# A helical minibinder against a Bacteroidota fibronectin type III-like domain

An exposed phenylalanine marks this site on a fibronectin type III-like domain-containing protein from Bacteroidota. It sits on a strand, with tyrosines, aliphatic side chains and basic residues nearby, and a 74-residue minibinder lays two helices across that surface. All structures and binding effects described here come from calculation rather than experiment.

Target sequence: MYPFGYGLSYTTFAYSNLKVYPDTIQPDGKVTVSVDVKNTGKRDGQDVVQLYLRDVYSSVTTPRKNLKGFSRVSIKAGDTKTVTFELTSDELSLWNRQMKNVVEPGDFVVMVGSNSANLTLKKKFTVIGQ

Starting binder: QRARLESIEVVGVRIRFNAGSLSDLIRAFNALEDAYERQEPSLSPAERAAFDRAFERLFDLMDEAKRERERRRR

This is the structural model for those sequences.
């Protein structure tokens, strides 16, 4: 079954080995996300690897997943590539009710897949507060 | 290079953006995602295909903008 989403591919991809580290950071810290993407079909192809975040604790009323990273990769049939993303305050911050751009403590869910409708791998990290 | 105001209109949703700005393209993408999630249960196959084309256009623009930023930074 071909994944739904953005653009059709003549090959298929499988995601595995999602790593999110460290799993706990300070607000000004950095989280590294890596994932393996295998071309499981018989044709070479490109995949757009998408990283979404969901802010579990949310101080605002609109909990949703937000695209925070993407990478277009070319993978030969049968090959696997590792894709890496870095998340910092640029990706984690929000504008609070006081109009300050801050990283709030709490849990974040990293979701990775080939489109927003087919996010197959998820892992959590935590921003600790004072 | 410069402010390039473009828009996407799909299934009653209109999203405007500056195609020269990676951050604005990402904002537009996330807005389209929100619209898709709200409508997805009721979308026809044709309407879903229209959303797919809109997302593909935004990804192409974002990928191009990302490459342009990288070239300028060497």
């Amino acid at each position: 079954m071909y994944p739904f989403g953005y653009g059709l591919s003549y090959t298929t991809f499988a995601y595995s080995n999602l790593k999110v580290y460290p799993d706990t950071i300070q607000p000004d810290g950095k989280v590294t996300v890596s994932v393996d993407v295998k071309n499981t079909g018989k044709r070479d192809g490109q995949d757009v690897v998408q990283l979404y975040l969901r802010d579990v604790y949310s101080s605002v009323t609109t909990p949703r997943k937000n695209l925070k990273g993407f990478s277009r990769v070319s993978i030969k049939a049968g090959d696997t590539k590792t894709v890496t993303f870095e998340l910092t305050s640029d990706e984690l911050s929000l504008w609070n009710r006081q109009m300050k751009n801050v990283v709030e403590p709490g849990d974040f869910v990293v979701m990775v897949g080939s489109n927003s409708a087919n996010l197959t791998l998820k892992k959590k990290f935590t921003v600790i507060g004072q | 290079q410069r402010a390039r105001l473009e828009s996407i209109e799909v299934v009653g949703v209109r999203i405007r953006f500056n195609a020269g700005s990676l951050s604005d393209l990402i904002r537009a993408f996330n807005a389209l995602e929100d619209a898709y999630e709200r409508q997805e249960p009721s979308l026809s196959p044709a309407e879903r295909a229209a959303f797919d084309r809109a997302f593909e256009r935004l990804f192409d623009l974002m990928d191009e903008a990302k490459r342009e930023r990288e070239r300028r930074r060497r």

Each variant is built on the running best and compared with it. Replacements are always in the binder, and target residues are labelled as such.

## Helix 2, from the target's F70 to its N-terminus

The first variant, M62V, replaces a helix 2 methionine that lies against the target's F70. It is predicted to bind more weakly and is set aside. The model cannot place it on the target with confidence, so its contacts are unknown. A short, β-branched valine may lack the reach of methionine.

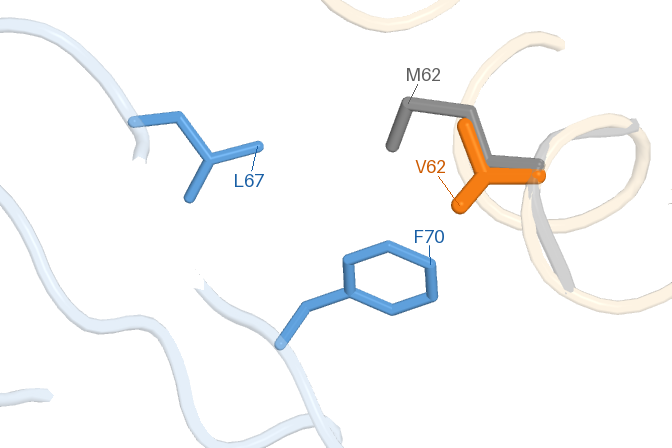
M62V, laid onto the earlier design's pose near target L67 and F70, with the old side chain gray, the new one orange and target residues blue. Here and below, any dashes link polar atoms that lie close in one sampled model; the text follows the consensus of the predictions, so the two can differ.

R48W/D60Q alters two helix 2 residues: R48, which has no consistent partner, and D60, which forms a salt bridge with target R72. The pair is predicted to be tolerated, without gain, and is not kept. W48 meets target Y2 and F4, while Q60 loses touch with the target. Either both changes matter little or they cancel.

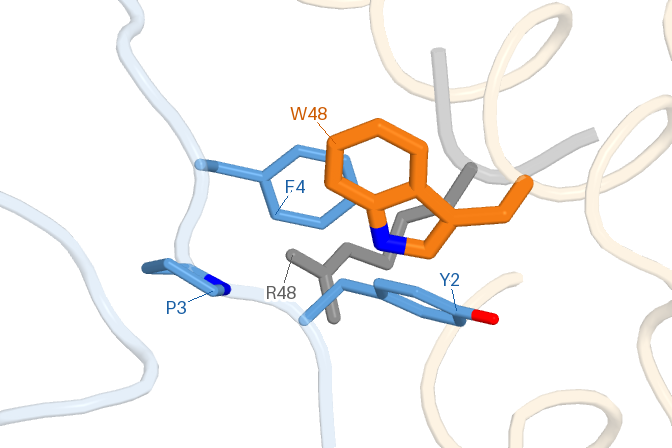
R48W beside target Y2, P3 and F4.

R48Q changes the same unengaged arginine by itself. Predicted binding is essentially unchanged, and the starting design remains the running best. Q48 only grazes target Y2, which suggests a peripheral position.

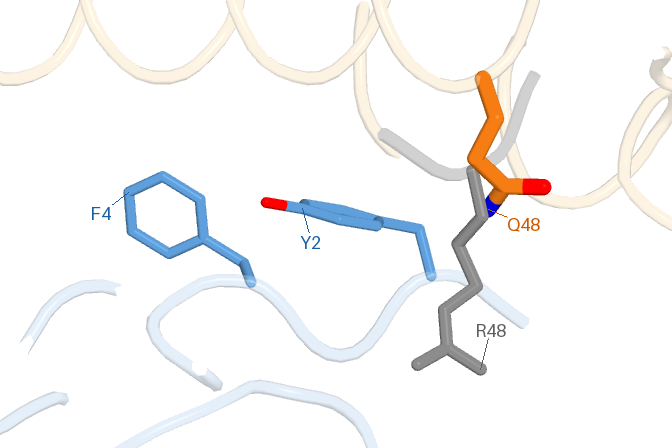
R48Q near target Y2 and F4.

## The target's Y52 and V48

In helix 1, E33L replaces a glutamate that hydrogen-bonds to target Y6, Y52 and S116 and rests against the Y52 ring. This variant outperforms in silico and becomes the running best. L33 gives up the hydrogen bonds and lies against target Y52 and K65. Burying a carboxylate means stripping away its water, a cost those bonds may not have repaid. Leucine can cover the ring and the lysine's hydrocarbon stem without that penalty.

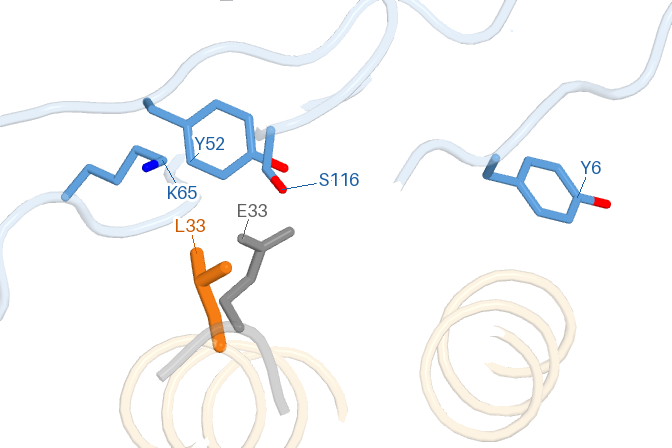
E33L among target Y6, Y52, K65 and S116.

F59I acts on a helix 2 phenylalanine that began among target Y6, V48, Q50 and F70, but in the running best touches only V48. The result is a predicted gain, and it is carried forward. I59 keeps the V48 contact, and the binder's L33 now also reaches target S116. A smaller side chain may let the helices settle more snugly.

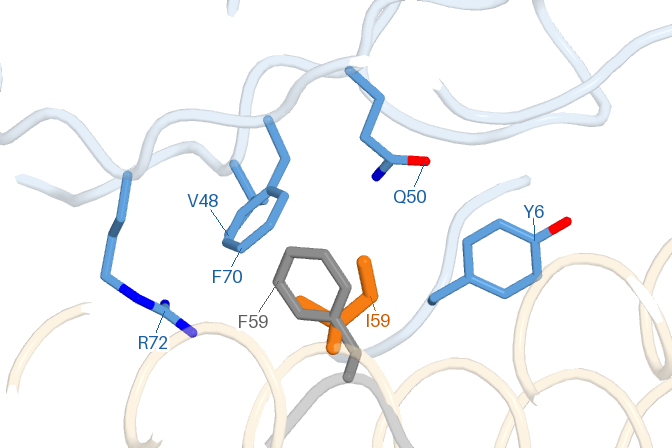
F59I with target Y6, V48, Q50, F70 and R72.

I59Y then exchanges that isoleucine, seated on target V48, for tyrosine. The replacement is computed to be unfavorable, so I59 stays. Y59 touches target F70 as well as V48, but the added contact does not translate into an advantage. With both aromatics trailing isoleucine, the space seems better suited to a compact aliphatic group.

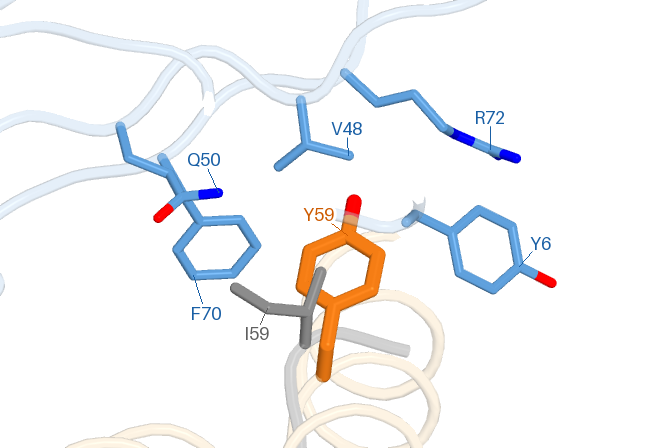
I59Y with target Y6, V48, Q50, F70 and R72.

## A binder loop and the target's basic residues

S21D puts a negative charge on a loop position that makes no lasting contact with the target. It is predicted to be neutral and is not adopted. D21 finds no partner either, as expected for a residue outside the interface.

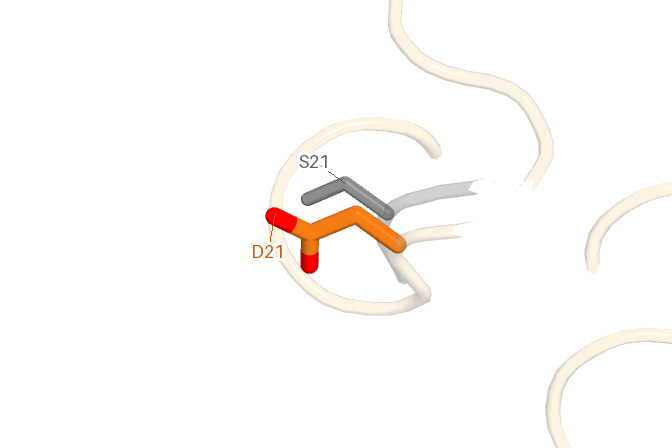
S21D, with no target residue close enough to be drawn.

E37F replaces a helix 1 glutamate that lies along target K65 and forms a salt bridge with it. The variant underperforms in silico, and E37 is retained. F37 touches target S116 instead of the lysine. The ring probably cannot make up for the lost charge pair beside this basic loop.

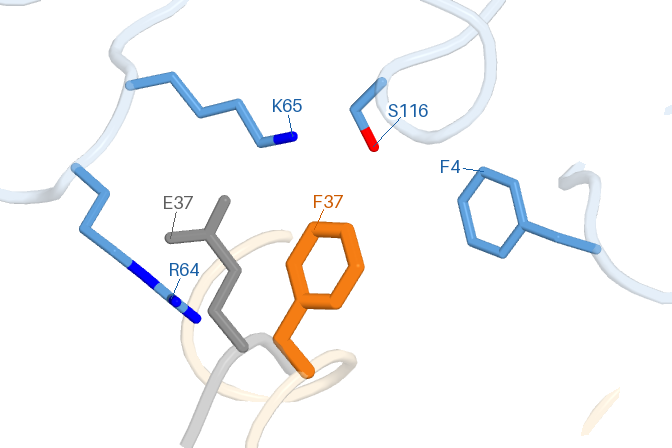
E37F near target F4, R64, K65 and S116.

D63E lengthens a helix 2 aspartate that rests against target R72 and pairs with its charge. A predicted loss follows, leaving the running best as it was. E63 keeps the salt bridge and now leans on target F70, while the binder's F29 picks up target F4. The contacts do not readily explain the loss, though a carboxylate may be a poor neighbor for the F70 ring.

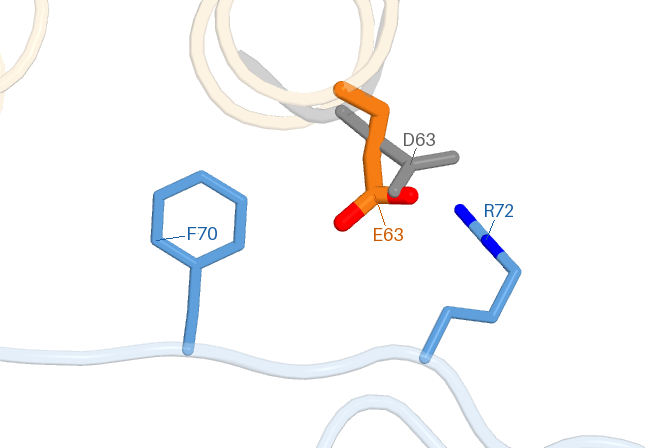
D63E beside target F70 and R72.

## The target backbone at F70 and L67

K66E reverses the charge of a helix 2 lysine that lies across target F70 and hydrogen-bonds to its backbone. This variant is predicted to bind far more weakly and is dropped. E66 hardly reaches F70. The binder's R67 is no longer close to the like-charged target R72, but any relief is evidently too small. Lysine offers both a long nonpolar stem and a donor for a backbone carbonyl, and glutamate likely replaces neither.

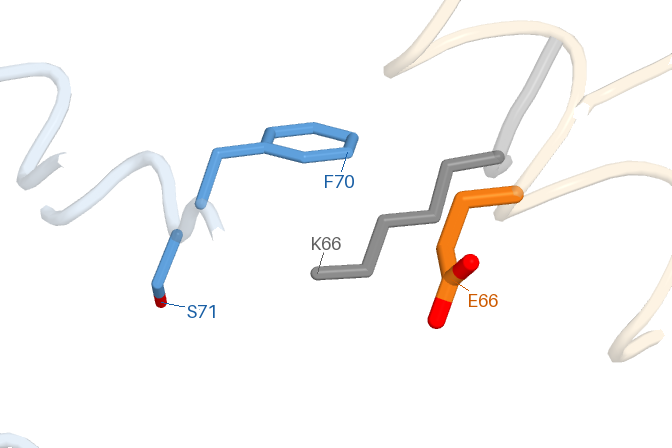
K66E next to target F70 and S71.

N30H changes a helix 1 asparagine that nestles against target N66 and L67 and hydrogen-bonds to the L67 backbone. It is predicted to be severely damaging, so N30 stays. No reliable bound arrangement emerges. A backbone partner has little freedom to adjust, and the bulkier imidazole may be unable to match the geometry of the small amide.

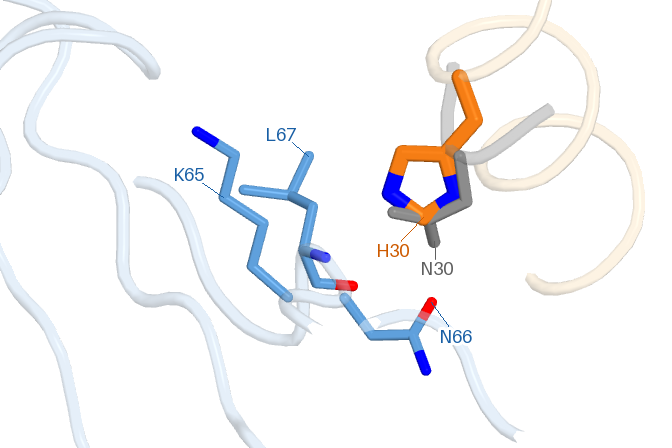
N30H near target K65, N66 and L67.

## Both ends of the helix 2 face

D52E/D63V combines two replacements. D52 only brushes target G5 and Y6, while D63 holds its salt bridge to target R72. The variant is predicted to bind more tightly and takes over as the running best. E52 lies against target F4 and G5, and V63 trades the salt bridge for nonpolar contact with target V48, F70 and R72. Elsewhere, the binder's D34 meets target P63, and its R67 is no longer near target R72. Valine plausibly suits this largely hydrophobic patch better than either acid, but neither replacement is tested alone, so the credit belongs to the pair.

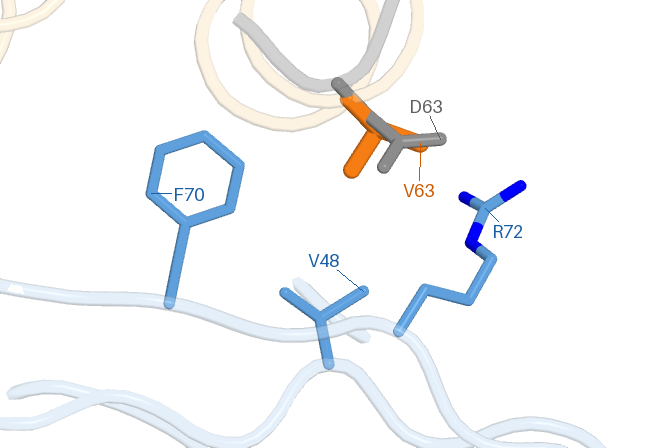
D63V against target V48, F70 and R72.

## Helix 1 over the target's Y52 and L67

F29H replaces a helix 1 phenylalanine that now sits against target Y52 and L67. It is computed to be unfavorable and is not kept. H29 touches the same residues, but the binder's I26 loses target F70 and its R67 returns to the vicinity of target R72. A smaller, more polar ring may support the surrounding interface less well.

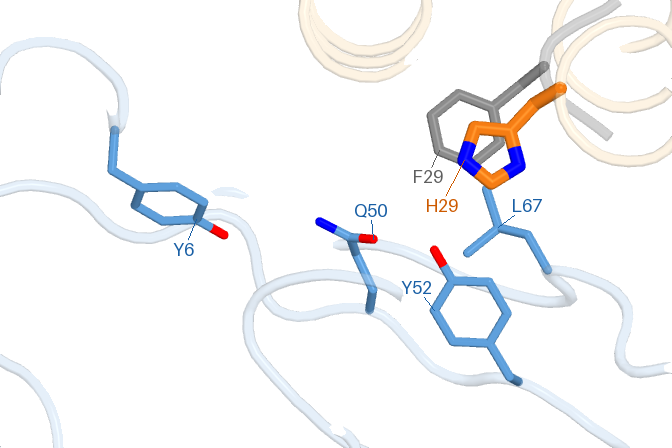
F29H among target Y6, Q50, Y52 and L67.

F29H/D60M replaces that phenylalanine again, together with the aspartate paired with target R72. This too is a predicted loss, and the running best stands. H29 hydrogen-bonds to target Y52 and still touches L67, while M60 exchanges the salt bridge for contact with target L8. The binder's I26 and R67 change as before. The outcome resembles F29H alone, so D60M shows no clear effect of its own.

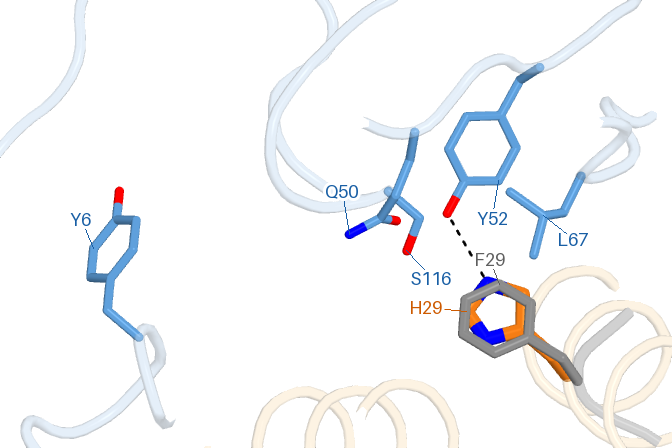
F29H in the F29H/D60M variant, with target Y6, Q50, Y52, L67 and S116.

F29H/M62L couples the histidine with a change to M62, which by now spans target L67 and F70. The predicted loss is large, and the variant is discarded. H29 keeps its neighbors and hydrogen-bonds to target Y52, but L62 reaches only F70 and the binder shifts. Its I26, D34 and E56 lose target F70, P63 and Y6 respectively, while its Y36 meets target A117 and its R67 nears target R72. Because the drop exceeds that of F29H alone, leucine probably adds to the damage, consistent with a need for methionine's flexible reach.

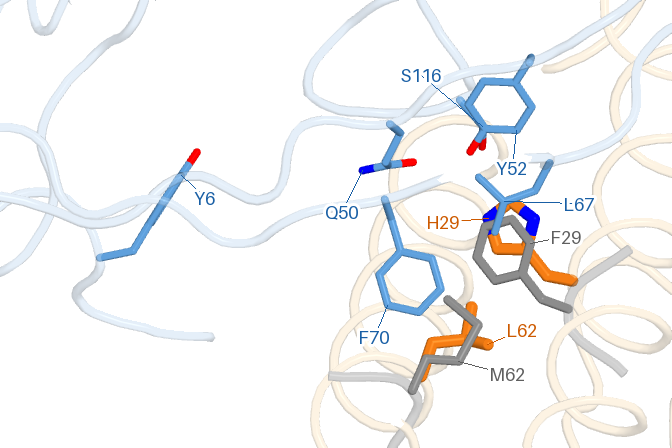
F29H/M62L with target Y6, Q50, Y52, L67, F70 and S116.

F29I puts an aliphatic side chain in place of the ring that bridges target Y52 and L67. The variant is predicted to bind much more weakly, so F29 remains. I29 touches only L67. The binder's I26 again loses target F70, its K66 loses the backbone hydrogen bond, and its R67 approaches target R72. Taken with the histidine variants, this suggests that the position needs a broad, nonpolar ring.

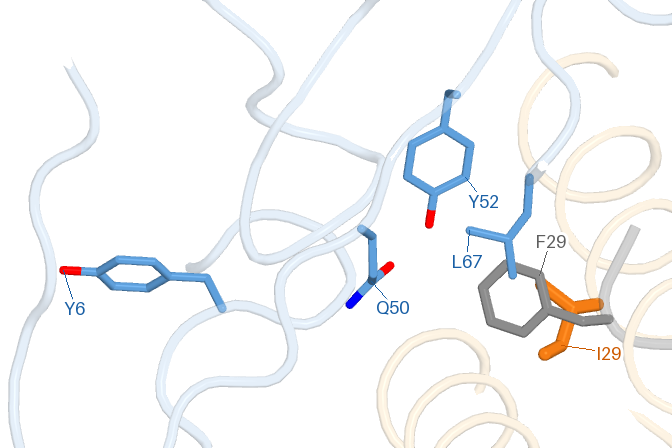
F29I among target Y6, Q50, Y52 and L67.

L33T/E37D shortens two helix 1 residues. L33 touches target Y52, K65 and S116, and E37 now lies along target R64 and forms salt bridges with both R64 and K65. The pair underperforms in silico and is not carried forward. T33 keeps only K65, D37 pairs only with K65, and the binder's D34 loses target P63. Reduced reach is a plausible cause, though the two effects cannot be separated.

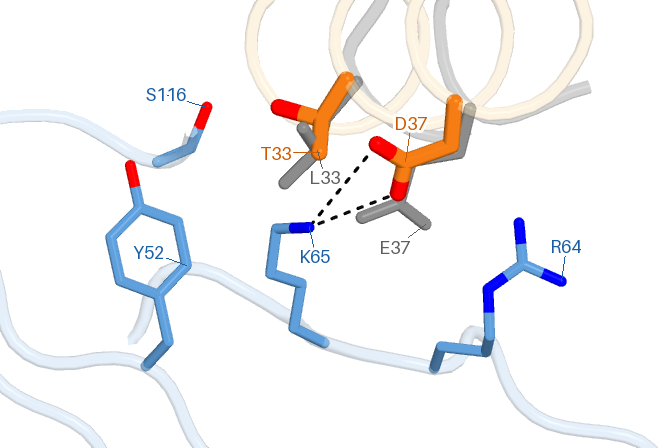
L33T/E37D near target Y52, R64, K65 and S116.

## The resulting design

The best design overall carries E33L/D52E/F59I/D63V. It is predicted to bind far more tightly than the start, and its interface is modelled with confidence.

Final binder: QRARLESIEVVGVRIRFNAGSLSDLIRAFNALLDAYERQEPSLSPAERAAFERAFERLIDLMVEAKRERERRRR

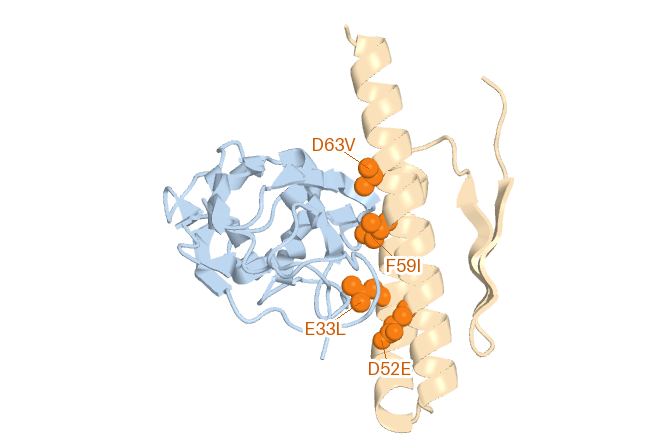
The final complex, with the target pale blue, the binder pale orange and side chains that differ from the start as orange spheres.

## What the target wants

The predictions favor nonpolar cover over the target's F70, L67, V48 and Y52. The binder's L22, I26, M62, V63 and K66 surround target F70, with flexible methionine preferred at 62. Position 29 favors phenylalanine, 33 favors leucine over glutamate, and 59 favors isoleucine over an aromatic. V63 is supported only together with E52, which reaches the target's N-terminal loop.

The polar residues most worth preserving are the binder's N30 and K66, which hydrogen-bond to the target backbone at L67 and F70, followed by E37, a long acid facing target R64 and K65. Binder positions 21, 48 and 60 appear more permissive.

The predictions argue against a bulkier residue at 30, an acid at 66, histidine or isoleucine at 29, branched side chains at 62, glutamate at 63 and phenylalanine at 37. They also caution against judging a design by added contacts alone, since two of the favored variants give up hydrogen bonds or a salt bridge.